# Substitutions in a nanobody designed against a DUF86 protein

The target was a DUF86 domain-containing protein from Cyanobacteriota.

Target sequence: MITDRDRQSLVDIINSITLAGEYLQHKSQADFEQDPILQDAIIRRIEIVGEAAARLSETARNEMQAVSWKQIIGMRNIMIHQYDRVDLQLVWDTVTQAFPRLIQSLQPYL

Starting nanobody, numbered sequentially along the chain: QVQLQESGGGLVQAGGSLRLSCTTSGFTSRSFILSWFRQAPGEEREFVGAILYSTGGTDYADSVKGRFTISRDNAKNTFYLQMNSLKTEDTAVYYCARADVPSFALRDYVWGQGTQVTVSS

A model of the two together, with the target as the first chain:
């Protein structure tokens, strides 16, 4: 059973995904790749999504097993290695493609 | 169409090593994430680890950290799972899966057919 606390974590995920999309509204991929402030803002949204996913109870994650929660939680580590260049194409694709699909997958639990 | 094929499974004694291969078709210049999962009899598929094609960035399940390493062939469609210090609880069918970057839904992953790894005591 998904608790109210789990629902709040799902809301936090949705809010951060939505905000990331708003940050990129009216931007081209080239605009994003040339704007370090925008890049940092998007990366922070991605980190918040991972942190919120990590707060979900094991019960909630088990009820939503169709979602790859481990990849969501770890996406910062995979995409934005501490000392290496960020894969801006992957970040762009994540925000513009993967995040909207994630929202659709979470709808039944809100 | 993306296709995945695992190979390299077999029987190995506990403490031993084994390297699995995953060959994927449909390579492009676009980056993607390749993941390894495993499924023991009567259990759900369990995440093992993943690698980002473009940067080589990896992540691992806690149960395999320090023992398993994911790598790729520089010029090829092949990814490896190096498994060291194997334990009997590592016995499972191992799958590679290619996550389309736009989706975190497991049903959208492309899955290989699996390769059996059996770790004897």
């Amino acid at each position: 059973m998904i608790t109210d606390r789990d629902r709040q974590s799902l809301v936090d995920i949705i809010n951060s995904i939505t905000l990331a999309g708003e940050y990129l509204q009216h931007k081209s991929q080239a605009d994003f790749e040339q704007d370090p402030i925008l890049q940092d803002a998007i990366i922070r949204r991605i980190e918040i999504v991972g942190e919120a996913a990590a707060r979900l109870s094991e019960t909630a994650r088990n009820e939503m097993q169709a979602v790859s929660w481990k990849q969501i939680i770890g996406m910062r580590n995979i995409m934005i290695h501490q000392y290496d260049r960020v894969d801006l194409q992957l970040v762009w694709d994540t925000v513009t493609q993967a995040f909207p699909r994630l929202i659709q997958s979470l709808q039944p639990y809100l | 169409q993306v296709q995945l094929q695992e190979s390299g499974g077999g029987l190995v004694q506990a403490g031993g090593s084994l390297r699995l291969s995953c060959t994927t078709s449909g390579f492009t210049s676009r980056s993607f994430i390749l993941s390894w999962f495993r499924q023991a009899p009567g259990e759900e598929r369990e995440f093992v680890g993943a690698i980002l094609y473009s940067t080589g960035g990896t992540d691992y399940a806690d149960s395999v950290k320090g023992r398993f390493t994911i790598s790729r062939d520089n010029a090829k469609n092949t990814f490896y799972l190096q498994m060291n210090s194997l334990k009997t609880e590592d016995t499972a069918v191992y799958y590679c899966a290619r996550a389309d970057v736009p989706s975190f839904a497991l049903r959208d992953y492309v899955w290989g057919q699996g390769t059996q790894v059996t770790v004897s005591s």

Every structure and effect reported here came from a computed prediction of the interface, not from measurement.

## 1. S54N, V101T, Y109S

The first mutant introduced S54N, V101T and Y109S into the starting nanobody, the parent sequence. Binder S54 in CDR2 had hydrogen-bonded to target D87. In CDR3, V101 had no stable partner, while Y109 packed against and hydrogen-bonded to target Q71. The predicted grip loosened greatly. No reliable binding pose emerged, possibly because a short serine could not replace the tyrosine.

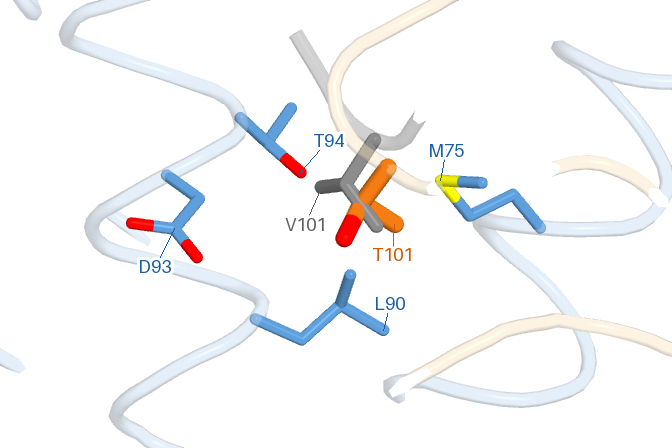
V101T near target M75, L90, D93 and T94, with the old side chain gray, the new one orange and target residues blue. In every panel, a dashed line is a polar contact in that particular model; the text follows the consensus of the predictions, so the two can differ.

## 2. D59S, L106V

D59S shortened a CDR2 residue lying against target I78, and L106V a CDR3 residue lying against target S68. With these substitutions, engagement was expected to be impaired. The binder's placement was uncertain, but either shorter side chain may have fallen short of its partner.

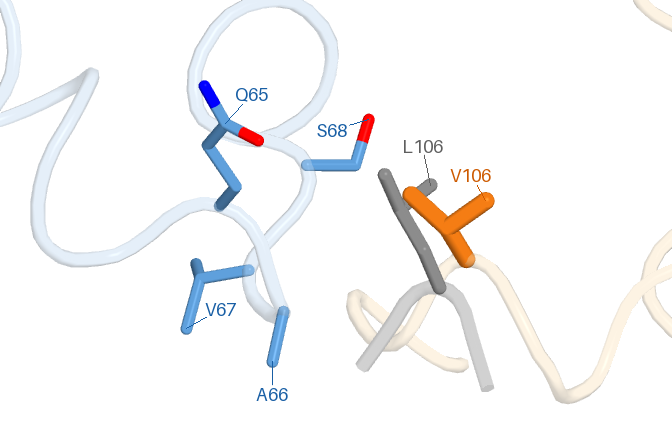
L106V near target Q65, A66, V67 and S68.

## 3. R30Y, F104V, D108S

This mutant combined R30Y, F104V and D108S. Binder R30 in CDR1 had formed a salt bridge with target D93, and D108 had grazed target R101. Binder F104 had nestled among target Q71, I72, M75, T94, A98, F99 and L102, its backbone hydrogen-bonded to that of target S68. Computed affinity declined steeply, and no dependable complex was found. Valine probably left much of this largely hydrophobic pocket empty.

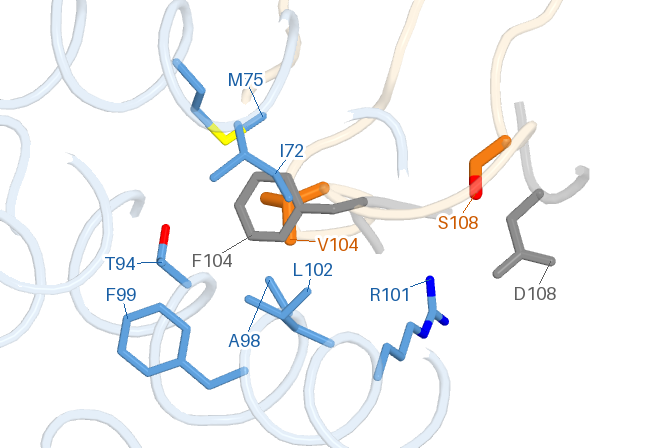
F104V and D108S with target I72, M75, F99 and R101.

## 4. P102L, Y109D

P102L replaced a CDR3 proline that brushed target D93, A98 and R101, while Y109D replaced the ring against target Q71. The predicted verdict was strongly detrimental. New contacts could not be assigned, although aspartate plausibly lacked the reach and flat packing surface of tyrosine.

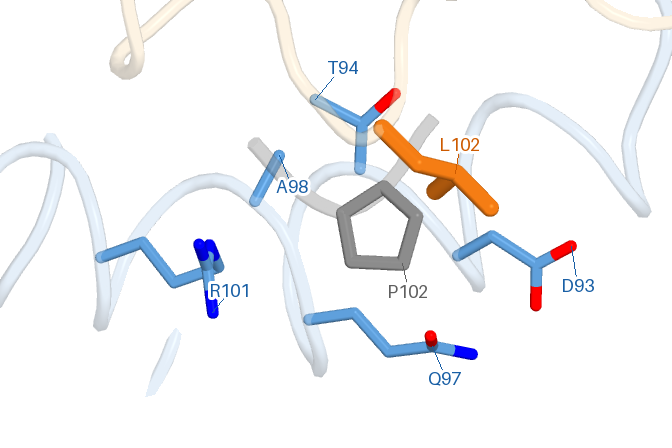
P102L near target D93, A98 and R101.

## 5. S31I, L52I, F104D

Next came S31I, L52I and F104D. Binder S31 had lightly touched target D87, L52 had rested on target I78 and L90, and F104 had filled the pocket. The result was modelled as a far looser binder than the parent sequence, with no settled pose. The cost of burying a charge among nonpolar residues was a likely contributor.

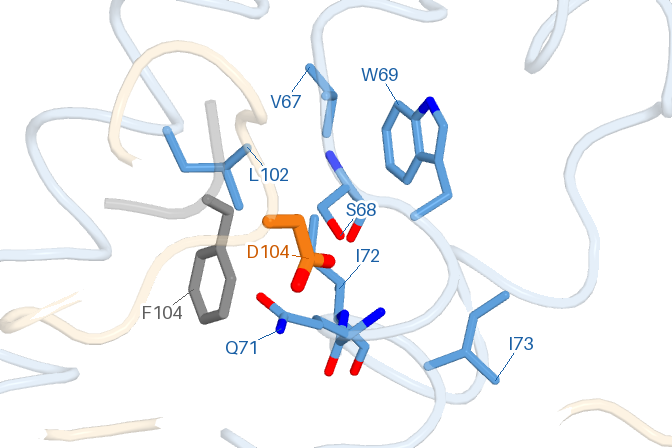
F104D, overlaid on the parent pose, near target S68, Q71, I72 and L102.

## 6. G57L, A99Q

G57L enlarged a CDR2 glycine that skimmed target I78, and A99Q a CDR3 alanine with no lasting contact. The pair was predicted to be unfavorable for binding. Binder L57 packed against target I78 and R85, Q99 grazed target Q71, and V101 reached target Q97. However, the binder's R30 salt bridge and Y109 hydrogen bond disappeared, perhaps outweighing the added packing.

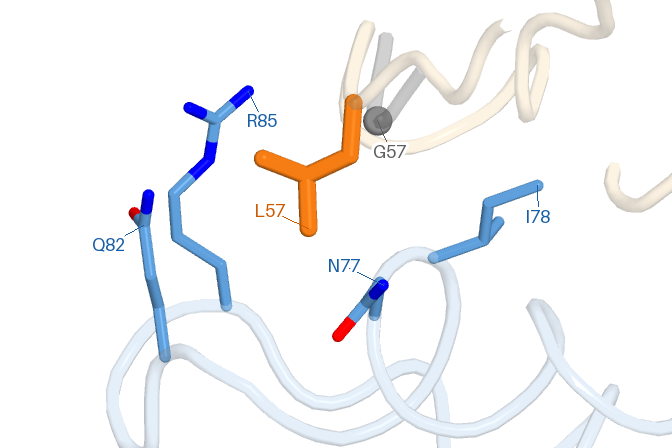
G57L near target N77, I78, Q82 and R85.

## 7. R30N, P102L, L106P

R30N, P102L and L106P changed the partner of target D93, the proline near target A98 and the leucine on target S68. The modelled grip loosened.

Binder N30 had no stable contact, but L102 packed against target D93 and A98 and made a backbone hydrogen bond with target R101. Binder P106 lay along target residues 66 to 68. Around target Q71, binder I33 and S103 gained contacts while the S35 hydrogen bond and Y109 packing vanished, and F104 left target T94. The loop may have gained its new contacts at the expense of better ones.

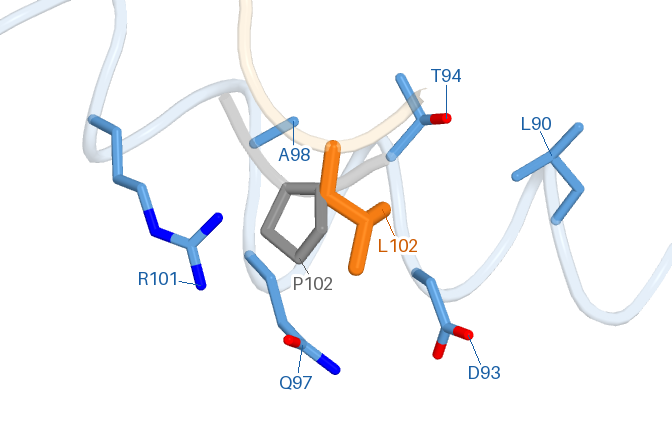
P102L among target L90, D93, A98 and R101.

## 8. L52S, P102L, Y109D

L52S removed the leucine on target I78 and L90, alongside P102L near target A98 and Y109D at target Q71. With all three, engagement was expected to be severely impaired. No pose could be trusted. Since the latter two substitutions had already fared similarly in mutant 4, the effect of L52S could not be separated.

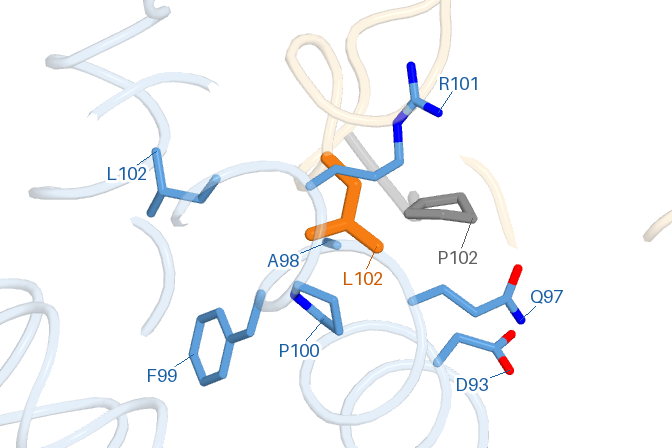
P102L, overlaid on the parent pose, near target D93, Q97, A98 and R101.

## 9. S31E, P102Q, L106V

S31E and P102Q altered light contacts with target D87 and the target A98 region, respectively, while L106V shortened the residue on target S68. In silico, affinity fell far below that of the parent sequence. The geometry was unresolved, but repulsion between binder E31 and target D87 may have compounded poorer packing by valine.

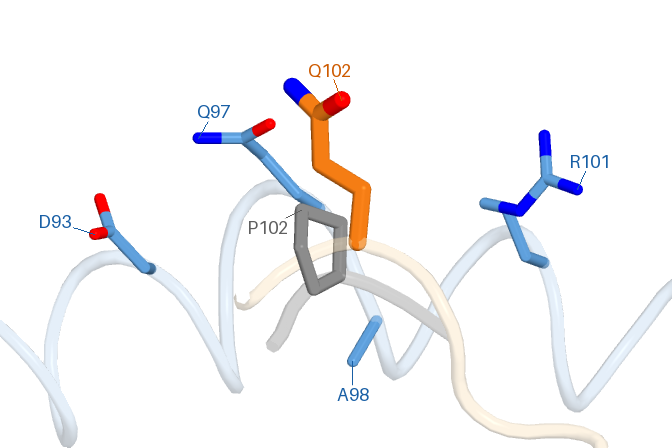
P102Q, overlaid on the parent pose, near target D93, Q97, A98 and R101.

## 10. S103N, F104Y

S103N enlarged a CDR3 serine that just reached target A98, and F104Y added a hydroxyl to the ring in the pocket. The computed verdict was heavily detrimental, and no convincing pose remained. The pocket may have offered that hydroxyl neither room nor a partner, although S103N could also have contributed.

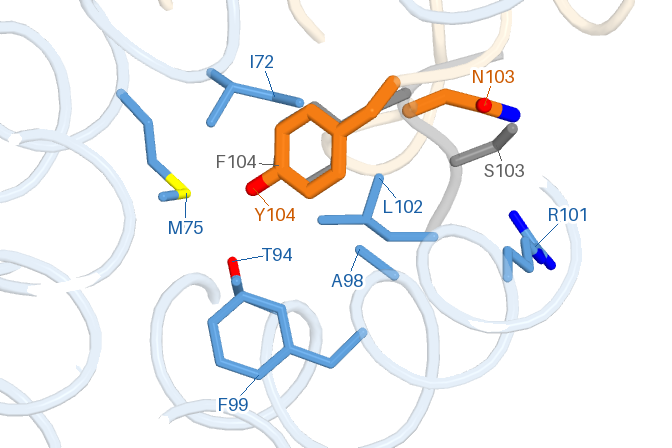
F104Y and S103N with target I72, M75, A98 and F99.

## 11. G57V, P102N, A105I

G57V, P102N and A105I changed residues in slight contact with target I78, A98 and A66, respectively. This mutant was predicted to bind about as tightly as the parent sequence, which was retained.

The pose shifted. Binder N102 packed against target L90, T94 and A98 and hydrogen-bonded to that threonine, while V57 had no stable contact and I105 only glancing ones. Binder E44 met target Q65, D59 formed a salt bridge with target K70, and S103 made a backbone hydrogen bond with target Q71. These gains apparently balanced the loss of the binder's R30 salt bridge, S35 hydrogen bond and L52 contact with target L90.

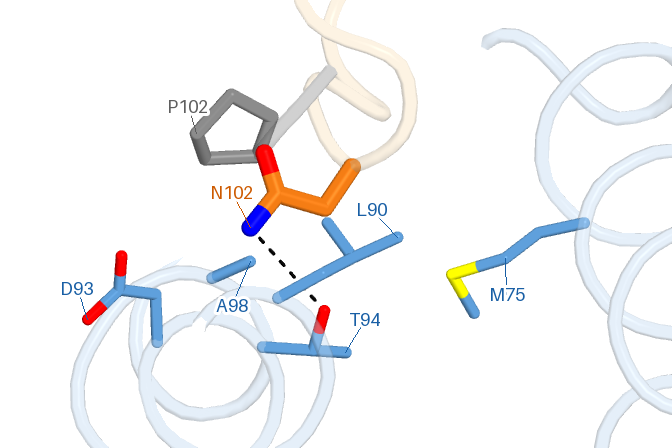
P102N near target L90, T94 and A98, with the parent binder overlaid on the new pose.

## 12. G57S, L106D

G57S and L106D put polar side chains at the positions beside target I78 and S68. The combination was computed to be unfavorable for binding. Binder S57 packed against target I78 and D106 hydrogen-bonded to target S68, but S35 lost its bond to target Q71, and F104 its packing with target Q71 and T94. A less well seated phenylalanine may have cost more than the new contacts supplied.

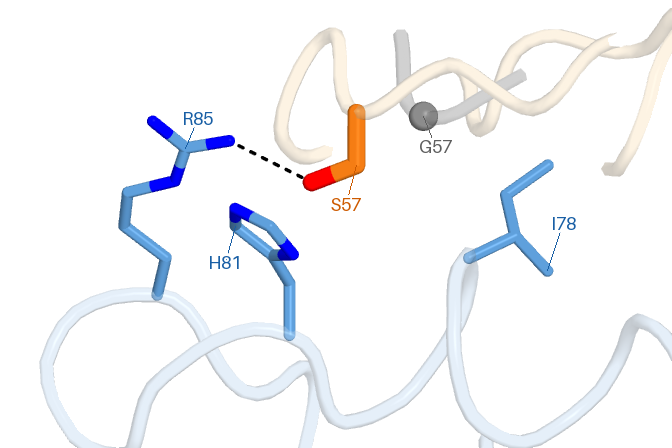
G57S near target I78, H81 and R85.

## 13. G57P, L106Y

G57P and L106Y changed the same neighbors of target I78 and S68. The predicted grip loosened. Binder Y106 still lay against target S68 and shared a backbone hydrogen bond with target A66, while V101 met target Q97. Binder P57 only grazed target Q82, and the R30 salt bridge was lost. Replacing flexible glycine with rigid proline may have strained CDR2, though the contacts gave no clear explanation.

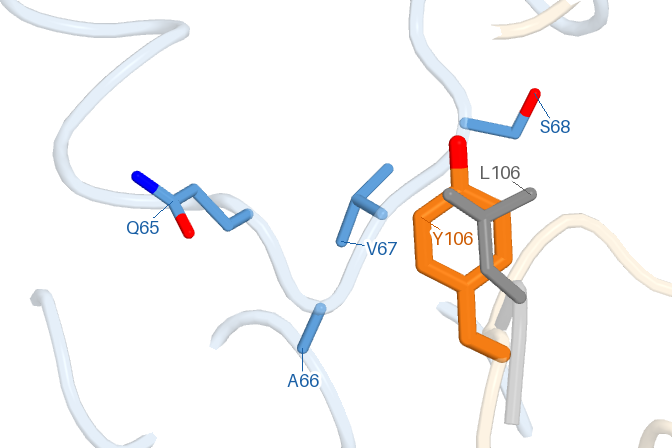
L106Y near target Q65, A66, V67 and S68.

## 14. T55L, F104W, D108Y

T55L, F104W and D108Y all added bulk. Binder T55 had skirted target I78, R85 and D87, F104 had occupied the pocket, and D108 had brushed target R101. Engagement was expected to suffer greatly with these substitutions. The binder could not be placed reliably, possibly because tryptophan was too large for the pocket.

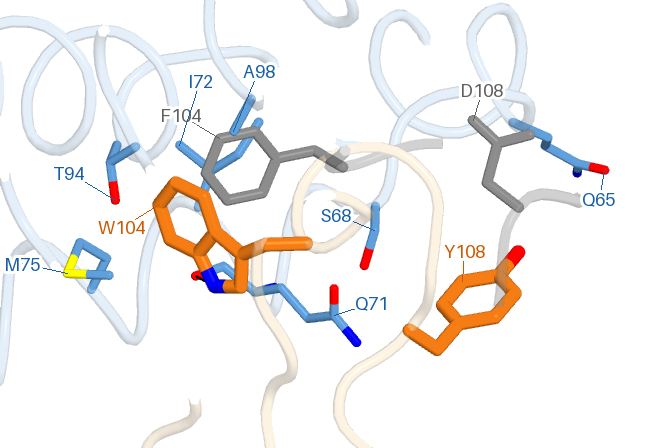
F104W and D108Y with target S68, Q71, I72, M75 and A98.

## 15. P102L, Y109R

P102L, near target A98, was paired with Y109R at the contact with target Q71. Computed affinity dropped sharply relative to the parent sequence, leaving no well-defined complex. Arginine can donate hydrogen bonds, but its flexible, charged side chain was probably a poor substitute for the aromatic ring.

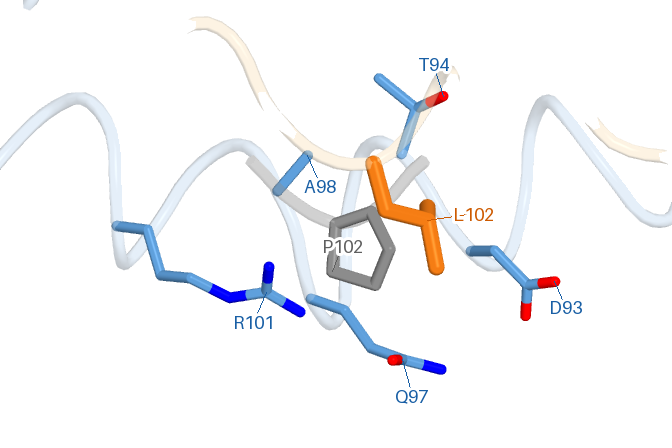
P102L near target D93, T94, Q97, A98 and R101.

## 16. P102Y, F104D, Y109L

P102Y, F104D and Y109L replaced the proline near target A98, the pocket residue and the tyrosine on target Q71. The predicted verdict was severely detrimental. No dependable pose was obtained, and the removal of both original aromatic contacts seemed the likeliest reason.

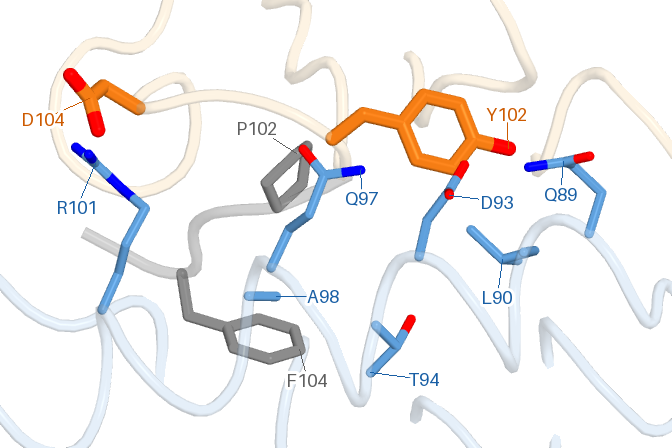
F104D and P102Y, overlaid on the parent pose, with target L90, D93, T94 and A98.

## 17. R30K, A105V

R30K changed the salt-bridge partner of target D93, and A105V enlarged a CDR3 alanine that scarcely reached target A66. The result was modelled as a far tighter binder and became the new parent sequence.

Binder K30 made no stable contact, whereas V105 packed against target R101. Binder S31, E44 and V101 gained packing with target Q89, Q65 and Q97, respectively, although F104 lost target L102. Valine may have suited the nonpolar stem of the target arginine, but neither substitution was tested alone. The salt bridge was evidently dispensable here.

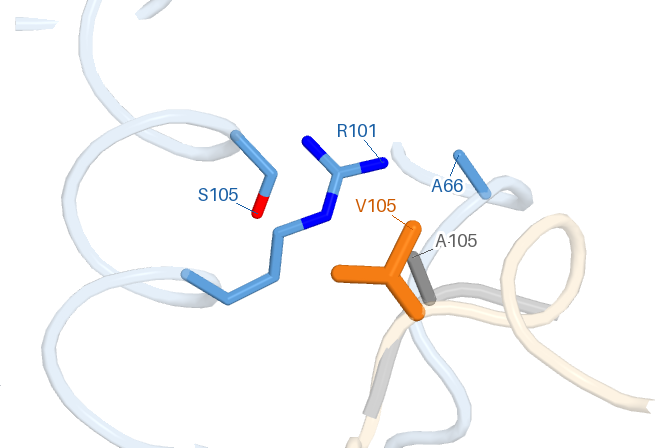
A105V near target A66, R101 and S105.

## 18. S31N, S54T, F104R

S31N, S54T and F104R were made in the new parent sequence. There, binder S31 and S54 had both hydrogen-bonded to target D87, S31 had also touched target Q89, and F104 had filled the pocket. The set was predicted to be highly unfavorable for binding and was not kept. No credible pose emerged, plausibly because a long, charged arginine did not suit the nonpolar pocket.

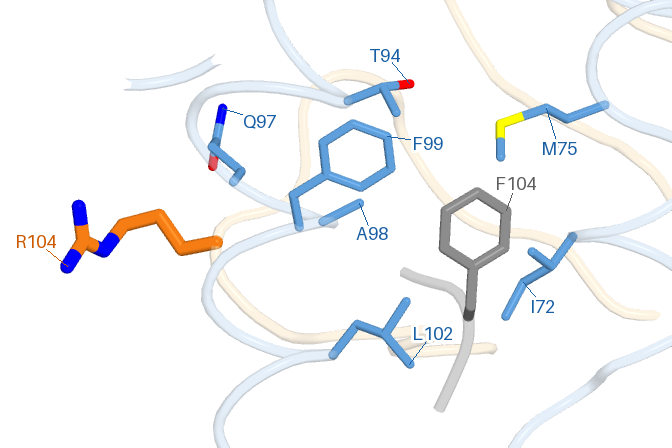
F104R, overlaid on the parent pose, among target I72, M75, T94, A98 and F99.

## 19. K30N, D100K, P102M

This mutant carried K30N, D100K and P102M. Binder K30 and D100 had lacked stable contacts, while P102 in this parent had packed against target L90 and D93. The predicted grip tightened, and all three substitutions were kept.

Binder M102 packed against target D93 and A98, and its backbone hydrogen-bonded to that of the alanine. Binder N30 only grazed target D87, and K100 had no steady partner. Unlike proline, methionine has a backbone NH and a flexible side chain, which may have helped in this setting. Leucine at this position had appeared only in poorer mutants, however, so the accompanying substitutions may have mattered too.

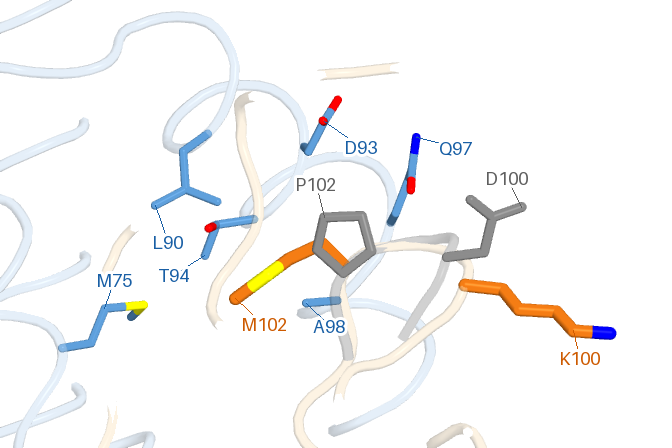
P102M and D100K with target L90, D93, T94 and A98.

## What the predictions favored

The best design came from mutant 19. It differed from the start by R30N, D100K, P102M and A105V, and was predicted to bind far better.

Final sequence: QVQLQESGGGLVQAGGSLRLSCTTSGFTSNSFILSWFRQAPGEEREFVGAILYSTGGTDYADSVKGRFTISRDNAKNTFYLQMNSLKTEDTAVYYCARAKVMSFVLRDYVWGQGTQVTVSS

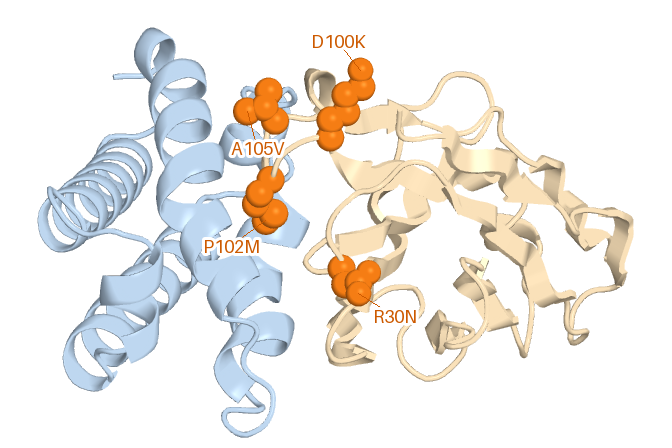
The final complex, with the target pale blue, the binder pale orange and side chains that differ from the start as orange spheres.

Every mutant carried several substitutions, so preferences at single positions remained inferences. The predictions most consistently favored two binder aromatics: F104 in the pocket between target helices, and Y109 against target Q71. Every mutant that replaced either fared far worse.

Nearby, they favored moderately sized nonpolar side chains: M102 against target D93 and A98, V105 against target R101, and L106 against target S68. Binder I33, F47 and L52 extended the packing to target L90, K70 and I78, respectively. Polar residues completed the final interface, with binder S31 and S54 hydrogen-bonded to target D87, S35 to target Q71, E44 to target Q65 and D59 to target N77. Binder D108 formed a salt bridge with target R101, although R107 placed a like charge close by.

The predictions did not require a salt bridge from binder position 30, and no mutant that replaced G57 or L106 improved on its parent. Above all, they argued against giving up Y109 or putting a smaller, larger or more polar side chain in place of F104.